The target is a ribbon-helix-helix protein of the CopG family, from the Terrabacteria group of bacteria, and the sequence used here may be one domain of it. The binding site spans a helical stretch, several loops and the strands near the C-terminus. The binder is a 71-residue miniprotein that meets this site with two helices.

Target sequence: MARPKKDDARDIVYKVRLNEEEDRILTEASEWTEQAKSEVFRKALLDYYKAVKVSKYISDSDMEASGWAFDHISQQRIITCPYADCEDDFAVDFSDYSEEQDSEGPMGYRCEHIFDTSEIECPSCGRMIHASGVISEYPLGAYEYENIKIEMEEE

Starting binder sequence: SREERRRRKRKELSEQFQRKVEELRQHYKRLVAEAMANGEPQAVINRYYAEFQEELQALKREFQPEYDAIQ

Modelled complex:
């Protein structure tokens, strides 16, 4: 009986050593939720992943300066240096380069953050990078769409 | 007129939507302020921001069809 493996099969295994406090926490969470310990791990992984994913768009300094801006989305992104002999990943805050284009959406304001700049320098290789595109929010504070193009700067 | 009734319905719906959006903003601003005052980890604050984004998207999905259906 040969069936294709299902895409959601749980066949990857990691071993994790716990100290006494970690084991106590896991045991209590398992008891309180009435879930198997493996399910507690999977939920914790998902929750942690969601939190980390949001932080990729927000730097610590931006958060402190803005007082956690719920009126605008973050324009910080992780980009890859476009030069083939570098390809280092680094953060760019496109708010340093963008101009806002406001419009009315159906039920409130839309803000498009539009940028076209050659002022970005790769921190690893020192070469200049051309970045162009748009990051859009509608309503204000809610991500709508983006289109970001990263290219080598040509001389 | 028909155009006046359409404008009025759209305005009422848009105002209702914008009130709910502002309620969400104030709600999450308070949650983050409390988390910061209590010294909560950054991950908790980041989760509140993610929840705010999800709630705003849900609110758009709730209101957009009603708005689009106004004749």
């Amino acid at each position: 009986m040969a069936r294709p493996k299902k895409d959601d099969a749980r066949d990857i295994v990691y071993k994790v050593r716990l100290n006494e406090e970690e084991d106590r926490i896991l045991t209590e969470a398992s008891e309180w939720t009435e879930q198997a310990k493996s399910e507690v791990f999977r939920k914790a992984l998902l929750d942690y992943y969601k939190a980390v994913k949001v932080s990729k768009y927000i730097s610590d300094s931006d958060m402190e300066a803005s007082g956690w801006a719920f009126d605008h989305i973050s324009q910080q992104r992780i980009i890859t240096c476009p030069y083939a002999d570098c390809e280092d990943d680094f953060a760019v805050d496109f708010s340093d380069y963008s101009e806002e284009q406001d419009s009315e959406g159906p039920m409130g304001y839309r803000c498009e953050h539009i940028f076209d700049t050659s002022e970005i320098e790769c921190p690893s290789c020192g070469r200049m990078i051309h970045a162009s595109g748009v990051i859009s929010e509608y309503p204000l504070g809610a991500y709508e769409y983006e289109n970001i193009k990263i290219e080598m700067e040509e001389e | 007129s028909r155009e006046e009734r359409r404008r009025r319905k759209r305005k009422e719906l848009s105002e209702q939507f914008q009130r709910k959006v502002e309620e969400l903003r104030q709600h999450y601003k308070r949650l983050v302020a409390e988390a910061m005052a209590n010294g909560e980890p950054q991950a908790v604050i980041n989760r509140y921001y993610a929840e705010f984004q999800e709630e705003l998207q849900a609110l758009k999905r709730e209101f957009q069809p009603e708005y689009d259906a106004i004749q």

Every structure here was predicted, and every verdict on binding was computed from those structures, not measured. Each mutant was compared with the parent sequence, meaning the best design up to that point.

## A43Y/K60M/Q64M

All three mutations fell on the binder's second helix. A43 had no steady contact with the target, while Q64 rested against target M107. K60 lay against target Y138 and P139 and hydrogen-bonded to the Y138 backbone. This mutant's predicted binding was far stronger than that of the starting design, and it became the parent sequence.

Y43 found no steady partner either. M60 packed against target M107, P139 and A142, and M64 stayed on M107. On the first helix, binder S14 and Q18 gained packing against the target's P106 to G108 loop, although binder Q53 and Q57 lost their hydrogen bonds to target Y143. More nonpolar surface around that loop may have helped, but this mutant alone could not divide the credit.

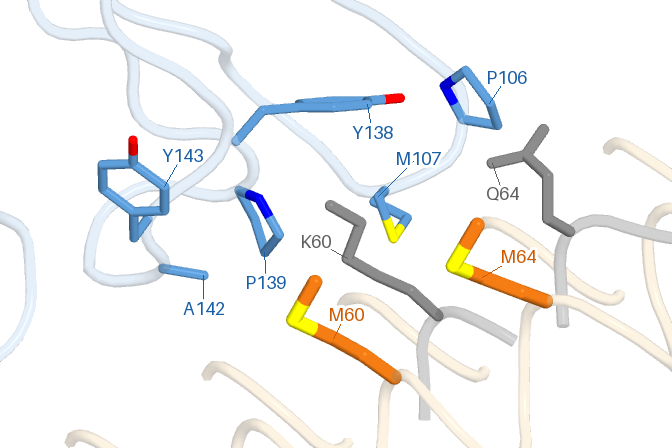
K60M and Q64M near target P106, M107, Y138, P139, A142 and Y143, with old side chains in gray, new ones in orange and target residues in blue. Each close-up shows one of several predicted models, with close polar atoms joined by dashes; the description keeps to bonds found in a majority of the models.

## L56I

Binder L56, on the second helix, sat against target A142. When L56I was introduced, the modelled complex was about as tight as before, so leucine stayed. Isoleucine reached target P139 as well as A142, and binder Q53 regained its bond to target Y143, but binder S14 and Q18 lost their new packing. These and other small shifts may have cancelled out.

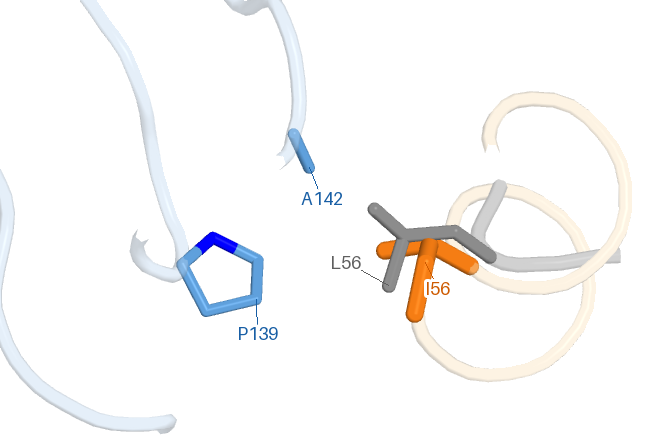
L56I beside target P139 and A142, with the old binder laid onto the new pose.

## M60K

This mutation put lysine back at binder position 60, where methionine touched target M107, P139 and A142. Scoring M60K suggested better binding, and it was carried forward.

Lysine kept the contacts with M107 and P139 and hydrogen-bonded to the target's Y138 backbone, while binder Q57 recovered its bond to target Y143. Lysine probably suits this spot because its carbon chain can pack while its amino group donates a hydrogen bond, which methionine's side chain cannot do. The earlier gain therefore seems to have come from A43Y, Q64M or both.

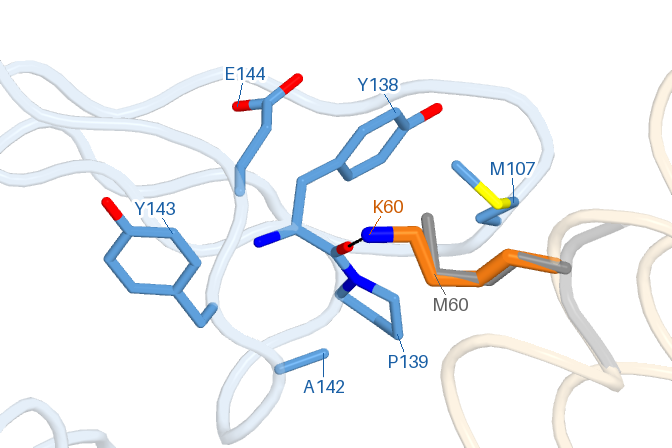
M60K among target M107, Y138, P139, A142, Y143 and E144, with the old binder laid onto the new pose.

## I45V

Binder I45, early in the second helix, leaned on target M63. The I45V mutant's predicted binding was on par with that of the parent sequence, which was kept. Valine, one carbon smaller, made no lasting contact with the target, suggesting that this touch on M63 contributed little.

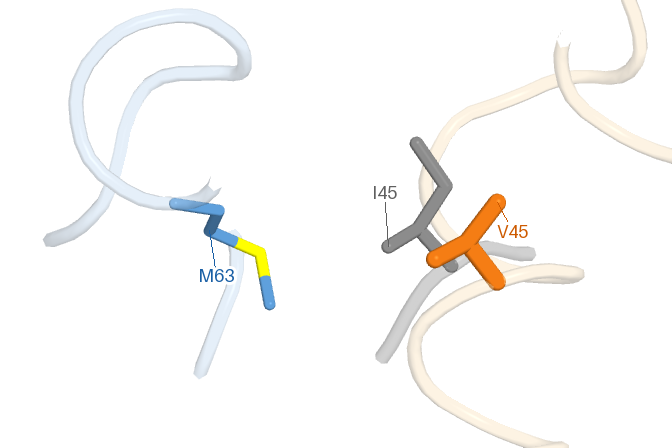
I45V next to target M63.

## R25K

On the first helix, binder R25 hydrogen-bonded to the backbones of target F70 and L140 and lay against F70 and D71. With R25K in place, the computed complex was essentially no different in strength, and arginine stayed.

Lysine kept the L140 bond and the F70 packing, and both it and binder K29 formed salt bridges with target D71. Those charge pairs may have made up for the lost bond to F70.

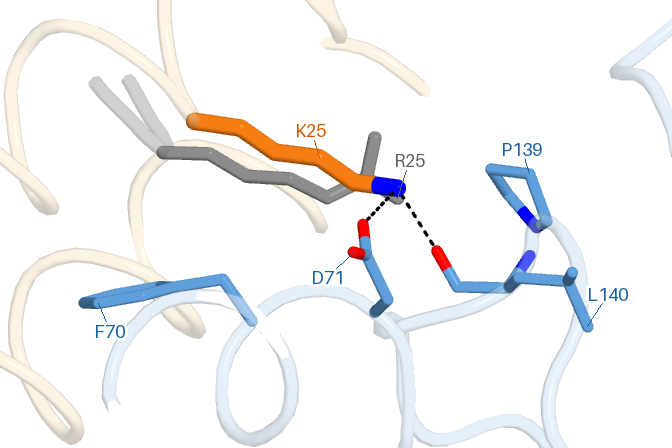
R25K with target F70, D71, P139 and L140.

## Q42Y

Binder Q42, near the start of the second helix, only grazed target M63. The prediction for Q42Y suggested unchanged binding, and the mutation was not kept. Tyrosine packed against target D60 and M63 and hydrogen-bonded to D60. Contacts at the edge of a site compete with water, which may be why these earned nothing.

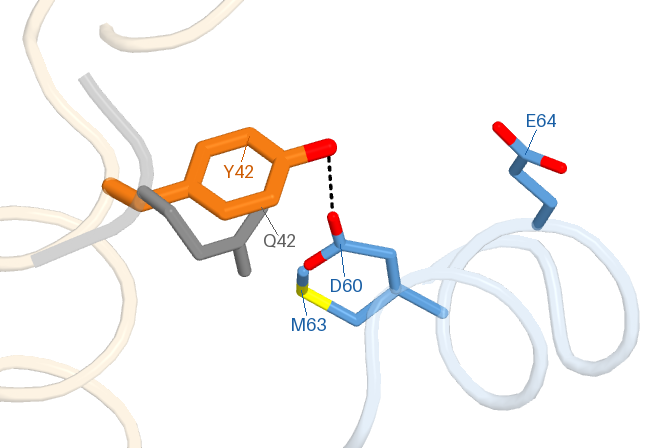
Q42Y near target D60, M63 and E64.

## F52K

Binder F52, midway along the second helix, packed against the ring of target F70. The F52K mutant's modelled binding was weaker than that of the parent sequence, so it was dropped.

Lysine hydrogen-bonded to the F70 backbone, but the ring packing was gone, and binder R25 lost both its bond to F70 and its packing there. Binder F17 also came off target P139. A few new contacts formed nearby, but they apparently could not pay for putting a charge in place of an aromatic ring.

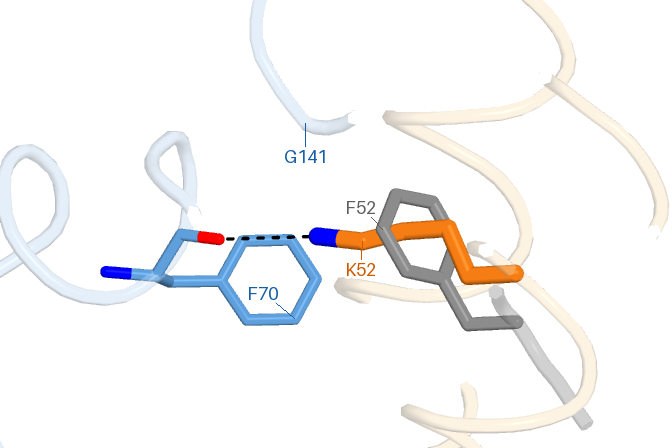
F52K beside target F70 and G141.

## F52P/L56H/F63H

Three nonpolar residues of the binder's second helix changed together: F52 had touched target F70, L56 target A142, and F63 target P106 and M107. When these mutations were introduced, the predicted complex was far weaker, and the parent sequence stood.

The binder could not be placed on the target with confidence, so no new contacts can be described. Proline probably disturbed the helix, and the histidines made two packing positions more polar, but their shares of the loss are unknown.

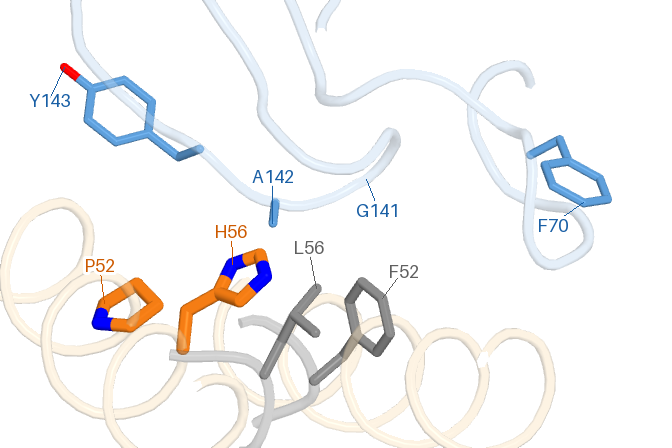
L56H and F52P with target F70, G141, A142 and Y143.

## K29Q

Binder K29, on the first helix, lay across target G67 and F70. Scoring K29Q suggested no real change in binding, and lysine was retained. Glutamine touched the same two residues, so any contribution from this position probably comes more from packing than from charge.

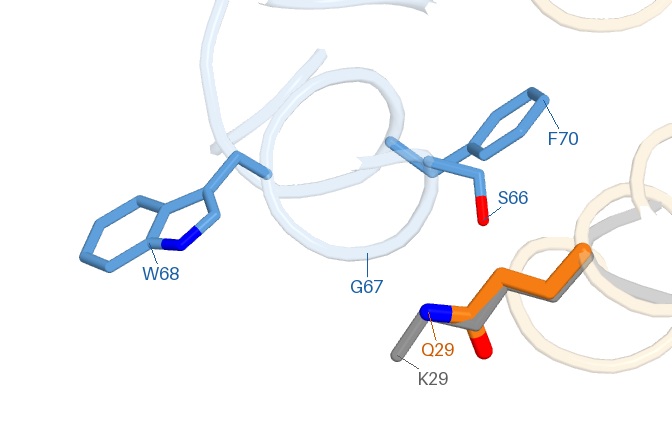
K29Q near target S66, G67, W68 and F70.

## Y28F/E51L/L56K

Binder Y28, on the first helix, rested on target F70. On the second helix, E51 had no regular partner and L56 touched target A142. This mutant's computed binding was far weaker than that of the parent sequence, and it was set aside.

No reliable pose emerged. L56K is a plausible culprit, since it put a charge at a nonpolar contact while Y28F removed only a hydroxyl, but none of the three was tested alone.

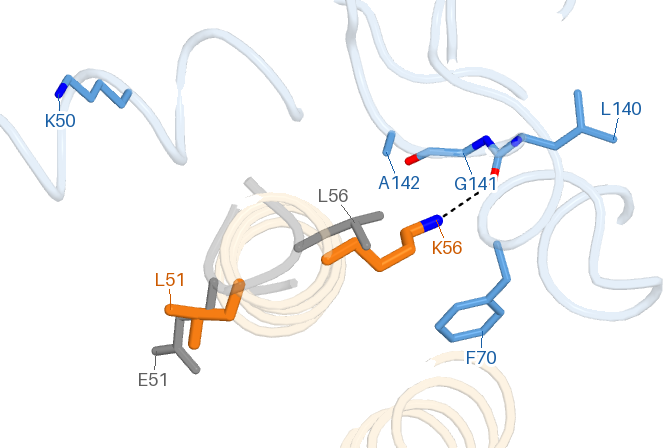
L56K and E51L with target K50, F70, L140, G141 and A142.

## Y28I/M36Y/R47Y

Of these binder residues, only Y28 had a steady contact, with target F70. M36 sat later in the first helix and R47 in the second. With all three mutations, the modelled complex was weaker, and none was kept.

I28 still touched F70, Y36 reached target M63 and E64, and Y47 found no partner. Binder K29 also gained a salt bridge with target D71. These contacts do not explain the loss, though isoleucine may cover F70 less well than a ring does.

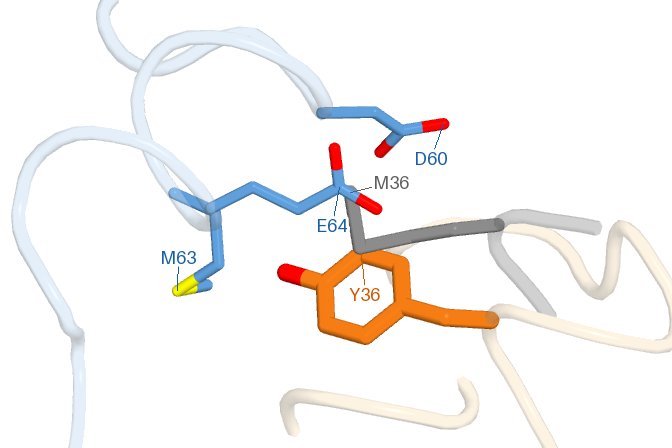
M36Y near target D60, M63 and E64.

## L56I alongside K60

L56I came up again, now with lysine instead of methionine at binder position 60. L56 still packed against target A142. Scoring the mutation in this background suggested better binding, and it joined the parent sequence.

Isoleucine touched the same A142, so the contacts offer no clear reason. Its branch near the backbone may fit better when K60 sits one helical turn away, which would square with the neutral result beside M60.

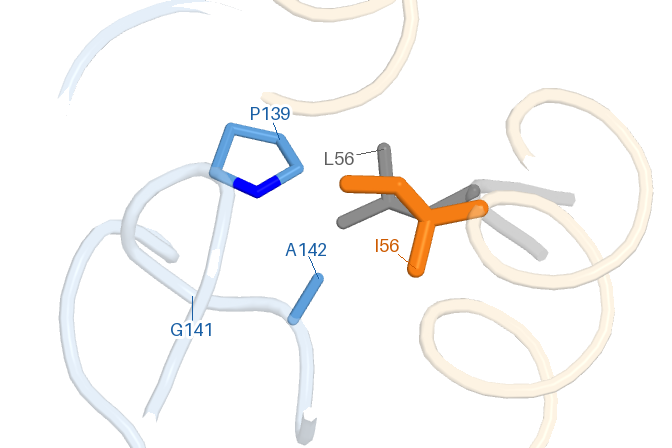
L56I beside target P139, G141 and A142.

## M64E

Binder M64, late in the second helix, lay against target M107. The M64E mutant's predicted binding fell below that of the parent sequence, so methionine stayed.

Glutamate still reached M107, but binder S14 lost its hydrogen bond and packing with target P106 and shifted to M107, which binder Q18 no longer packed against. Binder Q53 and K60 gained some packing on the target's strands. A carboxylate is probably a poor neighbor for this largely nonpolar loop.

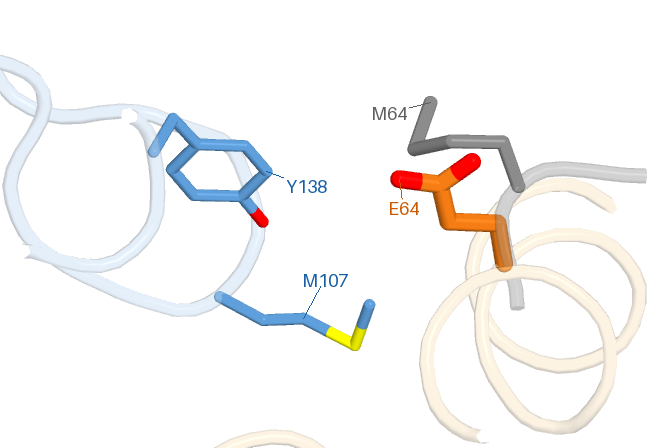
M64E with target M107 and Y138.

## Y28L/Y43F/I56M

Binder Y28 packed against target F70, Y43 brushed target A51, and I56 sat on target A142. When the three were mutated, the computed complex was weaker, and the parent sequence was unchanged.

F43 met target Y48 and V52, and M56 touched target P139 and A142. However, L28 lost hold of F70, and binder R25 lost its contacts with target F70 and D71. Loosening around F70 is a likely cause, though it cannot be pinned on one mutation.

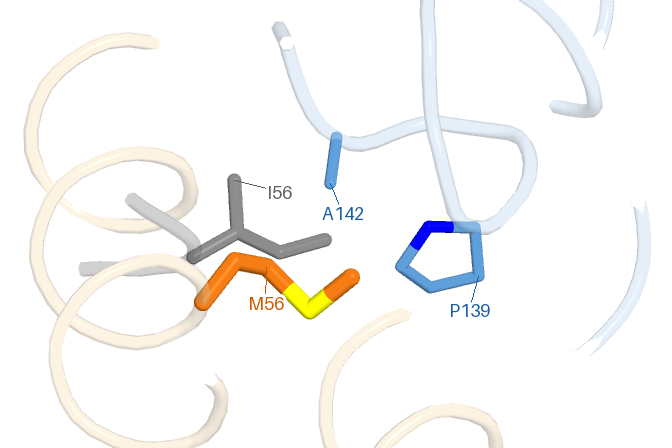
I56M beside target P139 and A142.

## A50E

Binder A50, on the second helix, touched V54 in a target helix. The prediction for A50E pointed to unchanged binding, and alanine remained. Glutamate made no steady contact, even with target K50 nearby, so the small contact with V54 appears dispensable.

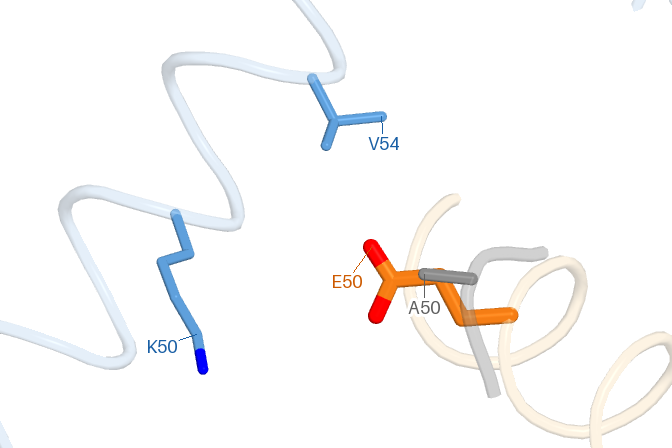
A50E near target K50 and V54.

## Q57P

Binder Q57, on the second helix, hydrogen-bonded to the backbone of target Y143. The Q57P mutant was predicted to bind more weakly than the parent sequence and was discarded.

Proline had no lasting target contact, and binder K60 lost its packing on target P139 and its own bond to Y143. Proline lacks the backbone NH that a helix relies on, so local distortion may have added to the cost of the lost bonds.

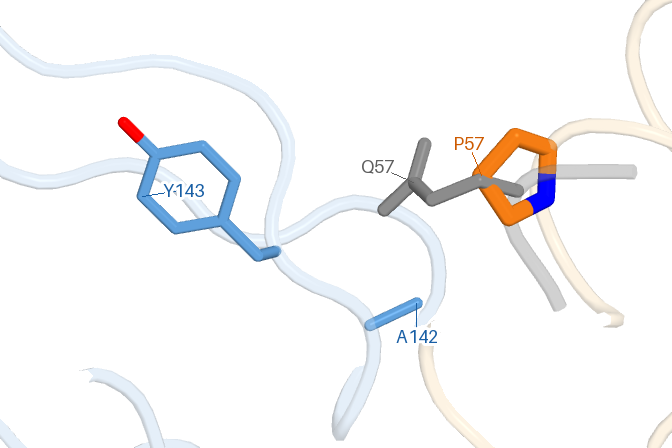
Q57P beside target A142 and Y143.

## Y43I/Y49V/F52A

These mutations replaced three rings on the binder's second helix. Y43 had lightly touched target A51, Y49 had packed against target M63 and F70, and F52 against F70. With the set introduced, the modelled complex was weaker, and it was not carried forward.

I43 settled on A51, V49 on target I58 and W68, and A52 on W68, while binder R25 slipped off target D71. F70 had lost two aromatic neighbors, a likely cause that agrees with F52K, although the three effects cannot be separated.

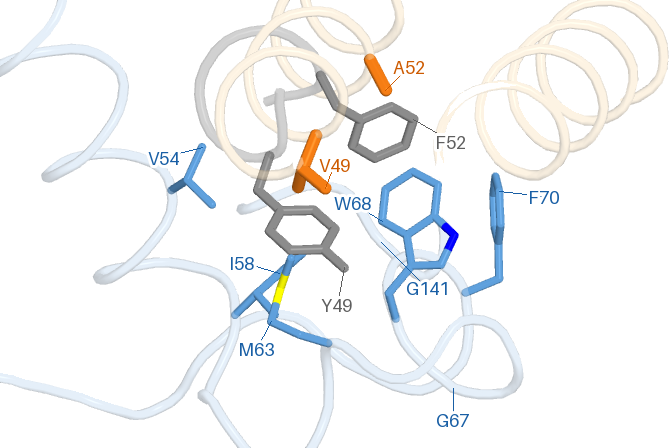
Y49V and F52A among target V54, I58, M63, G67, W68, F70 and G141.

## Q42F

In this parent sequence, binder Q42 rested on target M63. Scoring Q42F suggested binding much as before, so glutamine stayed. Phenylalanine touched the same M63, and as with tyrosine, a ring at this outlying position seemed to add nothing.

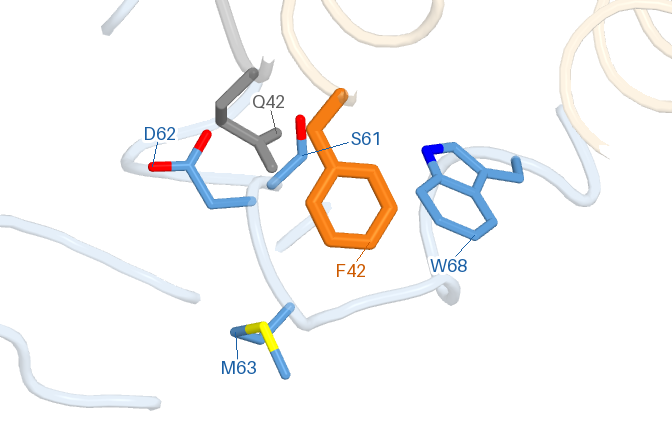
Q42F near target S61, D62, M63 and W68.

## The best design and what the target favors

The best design overall was A43Y/L56I/Q64M, predicted to bind far better than the starting design.

Final binder sequence: SREERRRRKRKELSEQFQRKVEELRQHYKRLVAEAMANGEPQYVINRYYAEFQEEIQALKREFMPEYDAIQ

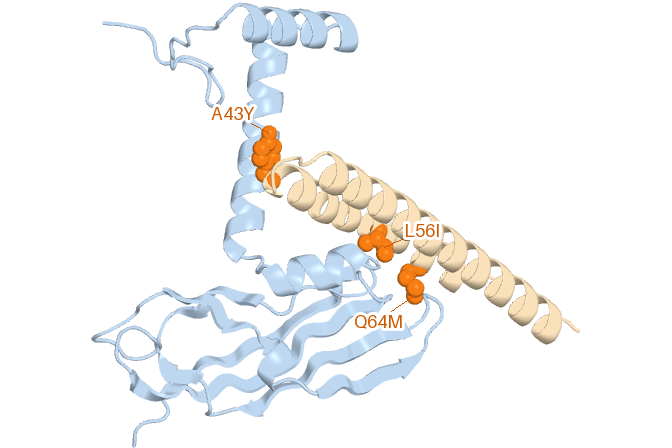
The whole final complex, with the target in pale blue, the binder in pale orange and the side chains that differ from the start as orange spheres.

The predictions favor a binder that surrounds target F70 with aromatic rings, here Y28, Y49 and F52. The evidence is most direct for F52, since the other two changed only in combinations. Beside them, binder position 25 suits a long, positively charged side chain, either arginine or lysine, that can reach the target's backbone.

Along the target's Y138 to Y143 stretch, the models favor hydrogen bonds to the backbone from binder Q53, Q57 and K60, with lysine preferred to methionine at 60. Position 56 suits a branched nonpolar residue against target A142, and isoleucine did best when K60 was present. At target P106 and M107, the favored design offers nonpolar packing from binder F17, F63, M64 and Y67.

Binder positions 29, 42, 45 and 50 tolerated the mutations tried, and the role of Y43 remains unresolved. The predictions argue against proline within the second helix, against stripping rings from around target F70, and against charge at the binder's nonpolar contacts: lysine at 52, glutamate at 64 and probably lysine at 56.